The target is cytochrome c from Pelistega suis.

Target sequence: MKKILGAACMVLAASSVQAQSFQSTDDAIAYRQGAFQVLAAHVGRLRPVVRGQVPYNAEAVEDVVELIETLAELPWAGFGPGTEGGNSKKDIWANNKAFEDTRTQFIVNVKALKEAADKGDLELVKKSFNEVGQSCRTCHDNFRHKR

Starting binder sequence: DDDYDDEVEDSTLDELPAKLEVTLEQFAKPVHRTPATRARILRMFDKFRKKFADSPEALRLIDEADRRIRAA

This is the structural model for those sequences.
Amino acid sequence: MKKILGAACMVLAASSVQAQSFQSTDDAIAYRQGAFQVLAAHVGRLRPVVRGQVPYNAEAVEDVVELIETLAELPWAGFGPGTEGGNSKKDIWANNKAFEDTRTQFIVNVKALKEAADKGDLELVKKSFNEVGQSCRTCHDNFRHKR
Amino acid sequence: DDDYDDEVEDSTLDELPAKLEVTLEQFAKPVHRTPATRARILRMFDKFRKKFADSPEALRLIDEADRRIRAA
């Protein structure tokens, strides 16, 4: 009896996850474009560090990478059904599994960057930063219109 | 376009072998193996050849990586 009530509560919680949608396609496009701009800005903060242009401060890098990990989860809510437009290719929706696989690989690479930053290991940070960059470029190659 | 130029421009000869290996490791993943991504990588290799034109060892490494990308 009590276990059945717990399962019912879990069903209600799963329903609340789907409540996050935008009021219009324009709002979804603006949201994901803004989310990517903020993400790209913070990824860019690591570039002088990994290129040796500024000294490696492990704590500062940890803080930036923690922020990057959080930001990396945000843009995808803006790609729900019916949000075609902006500079996004239709393949995002027409071949959605490929888009989701690209997202997954990006998240895996960001997690590796987080682990490298937590260790304070600059060489691992450089390697994982390059892996993150490769996954960013792949998404642009396949799912963003060329300018 | 700035993404490609900045990566090549900031790369040193000592970093090149590691950058090529990461590129090959990532391209081995199915998510990266598309015609568009292959074309971008090959253009990046062309820019590396221009930058490191005075290093026969760098050119040899880039040519080997190029063959592996085309074969994948």

All structures and binding changes described here are computed predictions, not measurements.

## Design 1: T34N

The starting binder is the first reference. Its loop residue T34 touches and hydrogen-bonds to target N142. What does T34N do?

Predicted affinity decreases. N34 keeps both interactions, but binder Q26 loses its hydrogen bond to target N109, and binder K29 leaves target Q105. Branched threonine may shape the loop better.

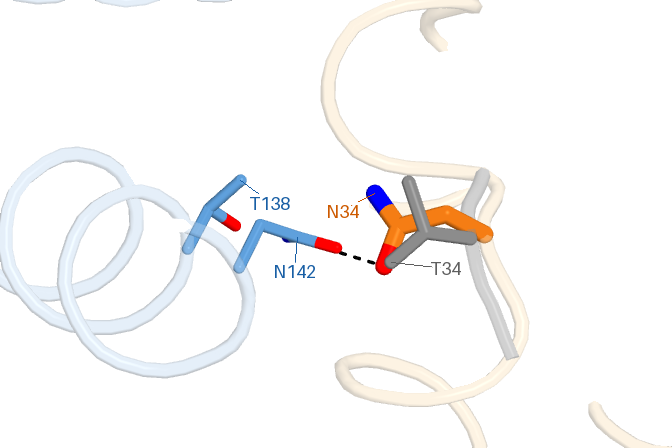
T34N beside target T138 and N142, with the old side chain gray, the new one orange and target residues blue. Dashes in these pictures mark polar contacts in a single prediction; the text follows the consensus of the predictions, so the two can differ.

## Design 2: Q26T

In helix 2, binder Q26 hydrogen-bonds to target N109 and lies against E131 and Q134. Does shortening it with Q26T matter?

Computed binding is about the same, and the reference stays. T26 retains only the Q134 contact, suggesting that the bond to N109 adds little from this position.

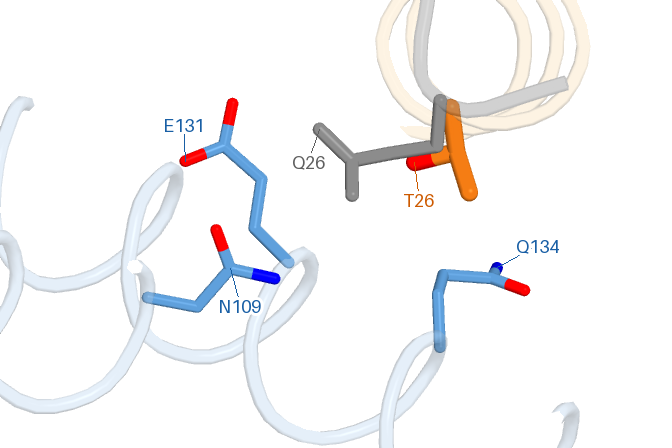
Q26T with target N109, E131 and Q134.

## Design 3: V31R, H32F, T37V

Binder loop residue V31 rests on target D101, T102 and Q105, and its neighbor H32 on target S135 and T138. Binder T37, in helix 3, hydrogen-bonds to target D141 and N142. How do V31R, H32F and T37V fare together?

This design is expected to be a far weaker binder, and it cannot be placed reliably on the target. Crowding at 31 or lost hydrogen bonding at 32 and 37 could be responsible.

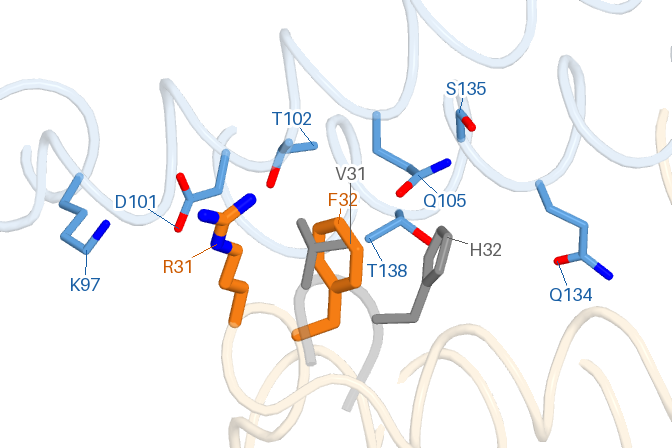
V31R and H32F near target D101, T102, Q105 and T138.

## Design 4: V22F

Binder V22, in helix 2, touches target K127, N130 and E131. What happens with the larger ring of V22F?

Predicted affinity increases, making this the reference. F22 lies against N130 and E131, and its ring may cover them more fully, outweighing the hydrogen bonds lost by binder T23 and Q26.

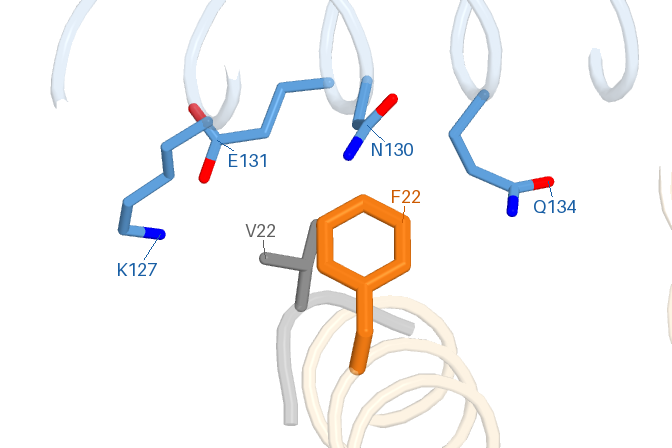
V22F with target K127, N130, E131 and Q134.

## Design 5: D3E, D6Y, H32Y

In the binder's opening loop, D3 grazes target H140, while binder D6 in helix 1 has no steady partner. Binder H32 touches target Q134 and hydrogen-bonds to T138. What follows from D3E, D6Y and H32Y?

Computed binding goes up, and all three substitutions join the reference. E3 forms a salt bridge with target R144, and Y6 hydrogen-bonds to target R47. Y32 spans target Q105, Q134, S135 and T138 and hydrogen-bonds to N109. Longer side chains seem to reach new partners, though none can take sole credit.

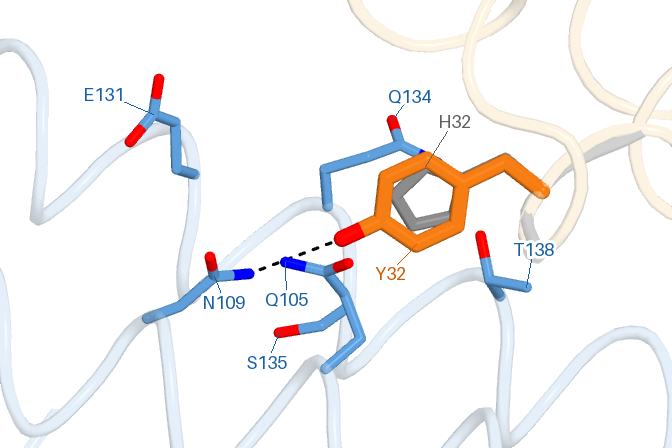
H32Y among target Q105, N109, Q134, S135 and T138.

## Design 6: Y6N, F22S, Y32T

Binder Y6 meets target R47, F22 covers target N130 and E131, and Y32 reaches target N109. How do the smaller polar residues of Y6N, F22S and Y32T compare?

Predicted affinity decreases sharply. The binder shifts, and although N6 hydrogen-bonds to target R51, S22 and T32 only brush the surface. Lost aromatic packing is a likely cause.

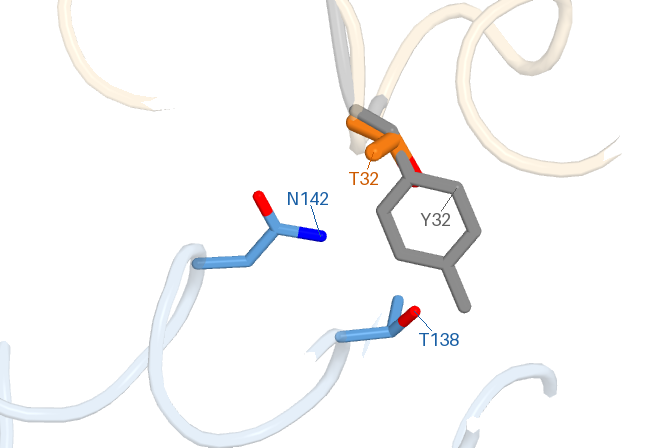
Y32T near target T138 and N142, with the old binder overlaid on the new pose.

## Design 7: Y6R

Binder Y6 rests against target R47 and hydrogen-bonds to it. What is the effect of Y6R?

Predicted affinity is essentially unchanged, so Y6 stays. R6 still touches R47 despite their like charges. Binder E7 loses its salt bridge to target R137, while binder Y4 trades its hydrogen bond from target H140 to D141. The various shifts may cancel out.

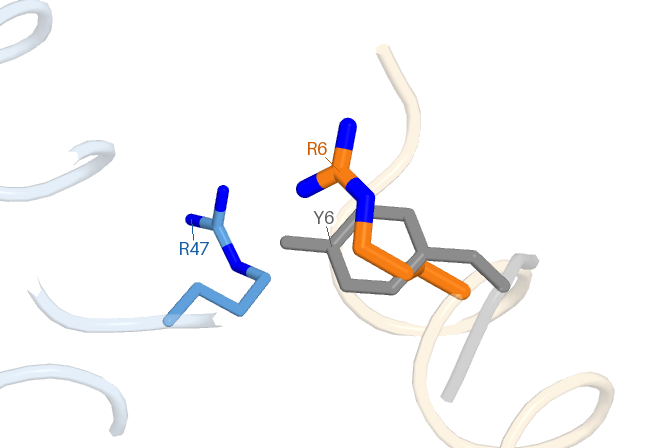
Y6R beside target R47.

## Design 8: E3S, Y4K, Q26E

Binder E3 pairs with target R144, its loop neighbor Y4 contacts target R137 and H140, and binder Q26 touches target Q134. What comes of E3S, Y4K and Q26E?

Computed binding goes down steeply, with no dependable bound arrangement. Removing an acid and adding lysine probably suits the target's arginines poorly, and E26 might repel target E131.

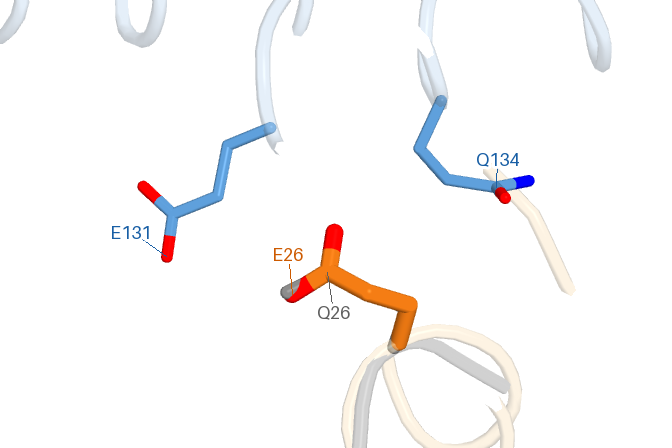
Q26E near target E131 and Q134, with the variant overlaid on the earlier pose.

## Design 9: E7G, Y32H, R40K

Binder E7 in helix 1 makes a salt bridge to target R137, as binder R40 in helix 3 does to target D141. Binder Y32 bonds to target N109. What do E7G, Y32H and R40K do?

A much weaker binder is expected. Both salt bridges disappear, although K40 still touches D141, and H32 hydrogen-bonds to target T138 instead of N109. Any of these changes may contribute, and glycine could also loosen helix 1.

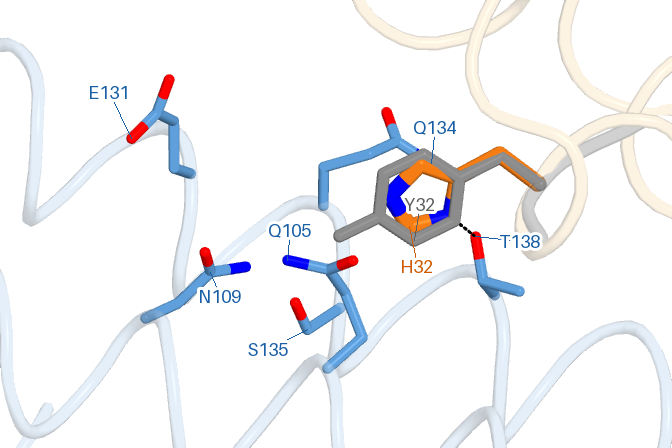
Y32H among target Q105, N109, Q134 and T138.

## Design 10: Y4F, Y6D, F22I

Binder Y4 and Y6 hydrogen-bond to target H140 and R47 respectively, and binder F22 lies over target N130 and E131. How does the design respond to Y4F, Y6D and F22I?

Predicted affinity decreases greatly. F4 and D6 have no lasting contacts, I22 touches only N130, and binder E3 loses target R144. The tyrosines may help hold the binder's N-terminal end in place, but their effects cannot be separated from that at 22.

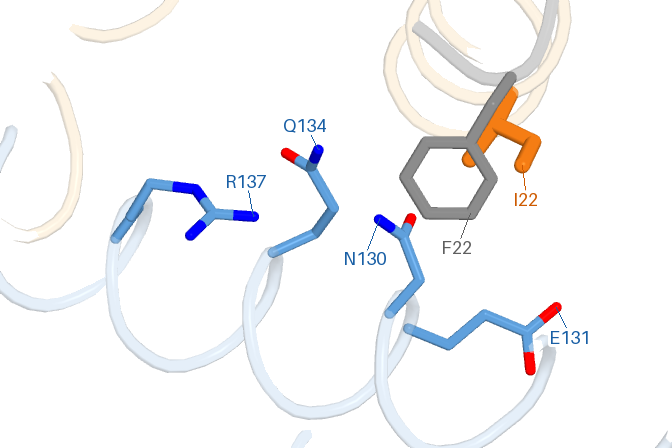
F22I with target N130, E131, Q134 and R137.

## Design 11: E7N, A36L, T37I

Binder E7 pairs with target R137. In helix 3, A36 sits against target D141, and T37 bonds to target D141 and N142. What results from E7N, A36L and T37I?

Computed binding goes down markedly, and no convincing complex emerges. Asparagine lacks the charge for a salt bridge, and larger nonpolar residues plausibly crowd D141 while denying it a hydrogen bond.

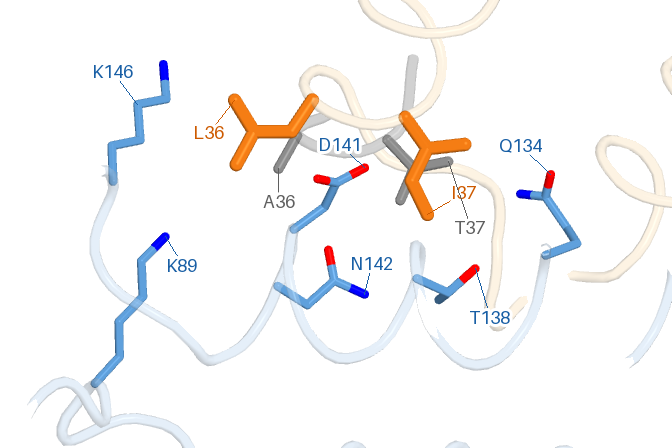
A36L and T37I near target T138, D141 and N142.

## Design 12: S11V

Binder S11 sits in a loop with no steady contact to the target. Does S11V make a difference?

The design is expected to be a stronger binder and becomes the reference. V11 has no steady target contact either, so its own contacts do not explain the gain. Binder Y6 now hydrogen-bonds to target R137, which may reflect an indirect adjustment of helix 1.

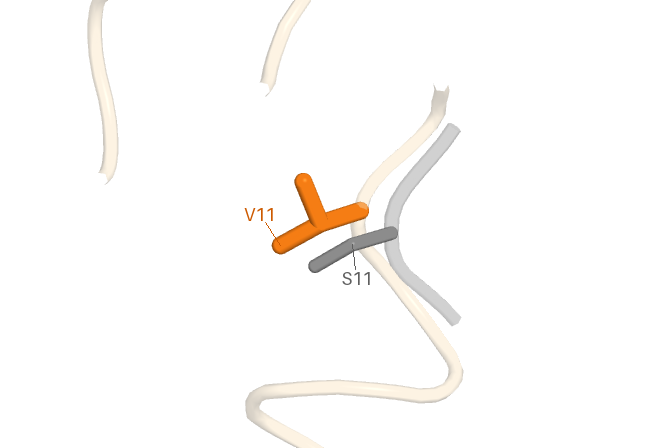
S11V, with no target residue close enough to be drawn.

## Design 13: V31F

Binder loop residue V31 nestles against target D101, T102 and Q105. How does V31F perform?

Predicted affinity decreases substantially. F31 touches the same residues, but binder Y32 loses target Q105, binder T37 its bond to target N142, and binder E3 a salt bridge to target R147. The bulky ring probably disturbs the surrounding fit.

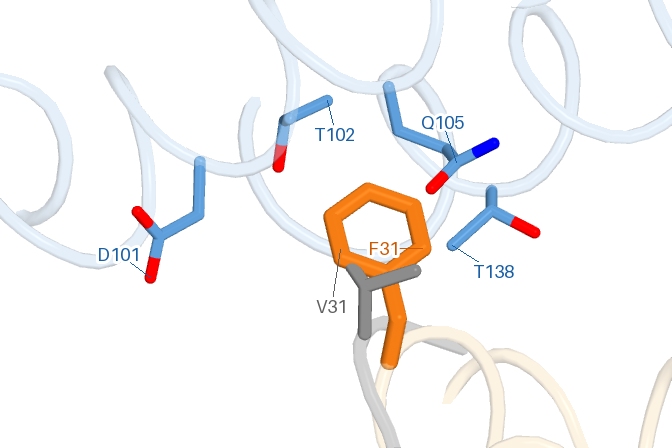
V31F with target D101, T102, Q105 and T138.

## Design 14: T37N

Binder T37 hydrogen-bonds to target D141 and N142. What happens when T37N supplies a different polar group?

Computed binding goes down a long way. N37 makes neither bond and only skims the target, and binder Y6 loses its bond to target R137. The site seems to depend on threonine's particular geometry.

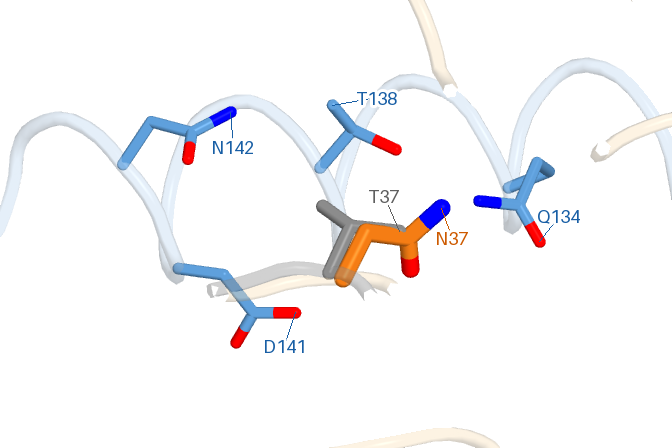
T37N beside target Q134, T138, D141 and N142.

## Design 15: E7Y, D10Y, T37H

In helix 1, binder E7 pairs with target R137 and binder D10 touches target R51, while T37 in helix 3 holds target D141 and N142. Where do E7Y, D10Y and T37H lead?

The result is expected to be a much weaker binder. Y7 has no stable partner, Y10 scarcely reaches R51, and H37 bonds to target Q134 instead. Binder E3 also loses its salt bridges. The rings apparently cannot replace the original polar pairings.

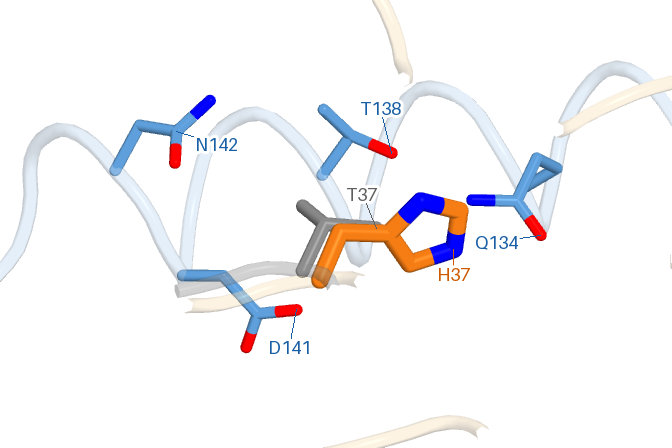
T37H beside target Q134, T138, D141 and N142.

## Design 16: E3A, Y4S, Q26K

Binder E3 bridges to target R144 and R147, Y4 contacts target R137 and H140, and Q26 rests on target Q134. How do E3A, Y4S and Q26K affect binding?

There is a large decrease in predicted affinity, and the binder's placement becomes uncertain. As in design 8, losing the acid at 3 and the ring at 4 is a plausible cause, though position 26 also changes both times.

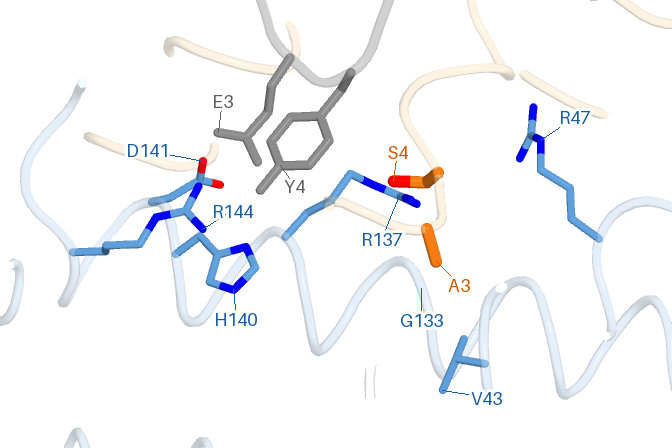
E3A and Y4S near target R137, H140 and R144, with the variant overlaid on the earlier pose.

## Design 17: R40E

Binder R40 forms a salt bridge with target D141 but also lies against positively charged target R137. What does the charge reversal R40E do?

Computed binding goes down drastically, leaving no trustworthy bound structure. Turning attraction to D141 into repulsion likely outweighs any benefit near R137.

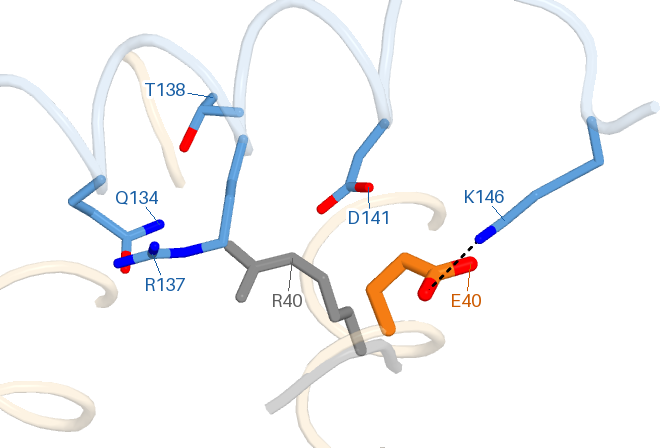
R40E with target R137, T138, D141 and K146.

## Design 18: Y32W

Binder Y32 lies among target Q105, Q134, S135 and T138 and hydrogen-bonds to N109. How does Y32W compare?

Predicted affinity decreases severely, and the new contacts cannot be assigned with confidence. Tryptophan may be too wide for this site, and it lacks tyrosine's hydroxyl.

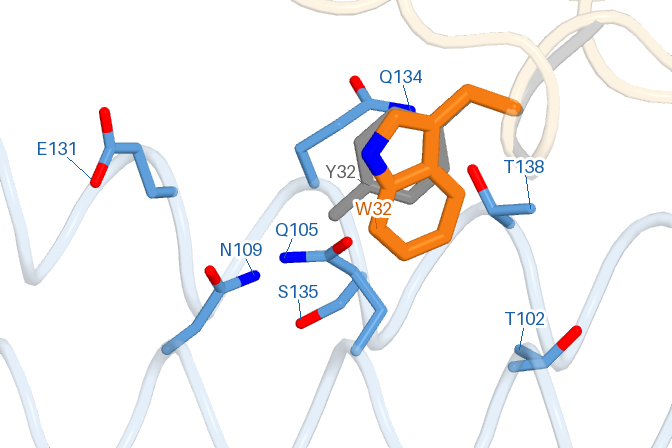
Y32W among target Q105, N109, S135 and T138, with the variant overlaid on the earlier pose.

## What the predictions favor

Design 12 is the best overall. It carries D3E, D6Y, S11V, V22F and H32Y and is expected to be a far stronger binder than the start.

Final binder sequence: DDEYDYEVEDVTLDELPAKLEFTLEQFAKPVYRTPATRARILRMFDKFRKKFADSPEALRLIDEADRRIRAA

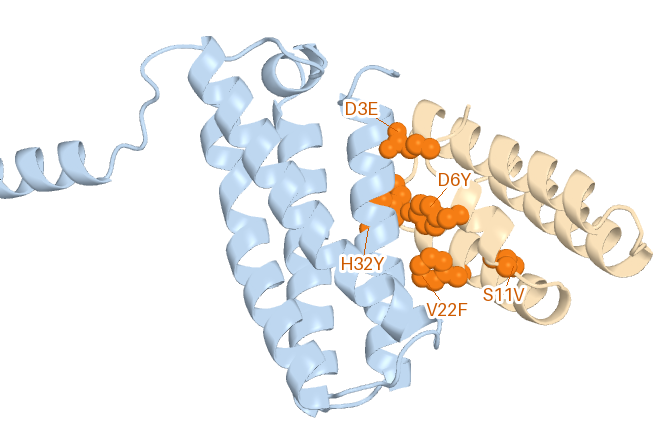
The final complex, with the target pale blue, the binder pale orange and side chains that differ from the start as orange spheres.

Single substitutions give the clearest guidance. The predictions favor a compact valine at binder position 31, tyrosine at 32 reaching target N109, threonines at 34 and 37 hydrogen-bonding around target D141 and N142, and arginine at 40 paired with target D141. They also favor phenylalanine at 22, over target N130 and E131, and valine at 11, probably for an indirect reason.

Combined substitutions suggest, less firmly, keeping glutamates at binder positions 3 and 7 opposite the target's arginines, and tyrosine at 4 against target R137 and H140. There is some latitude at 6, which tolerates arginine, and at 26, which tolerates threonine in the starting binder.

The predictions disfavor phenylalanine at 31, tryptophan at 32, asparagine at 34 or 37, and an acid at 40, as well as removing several aromatic or charged contacts at once.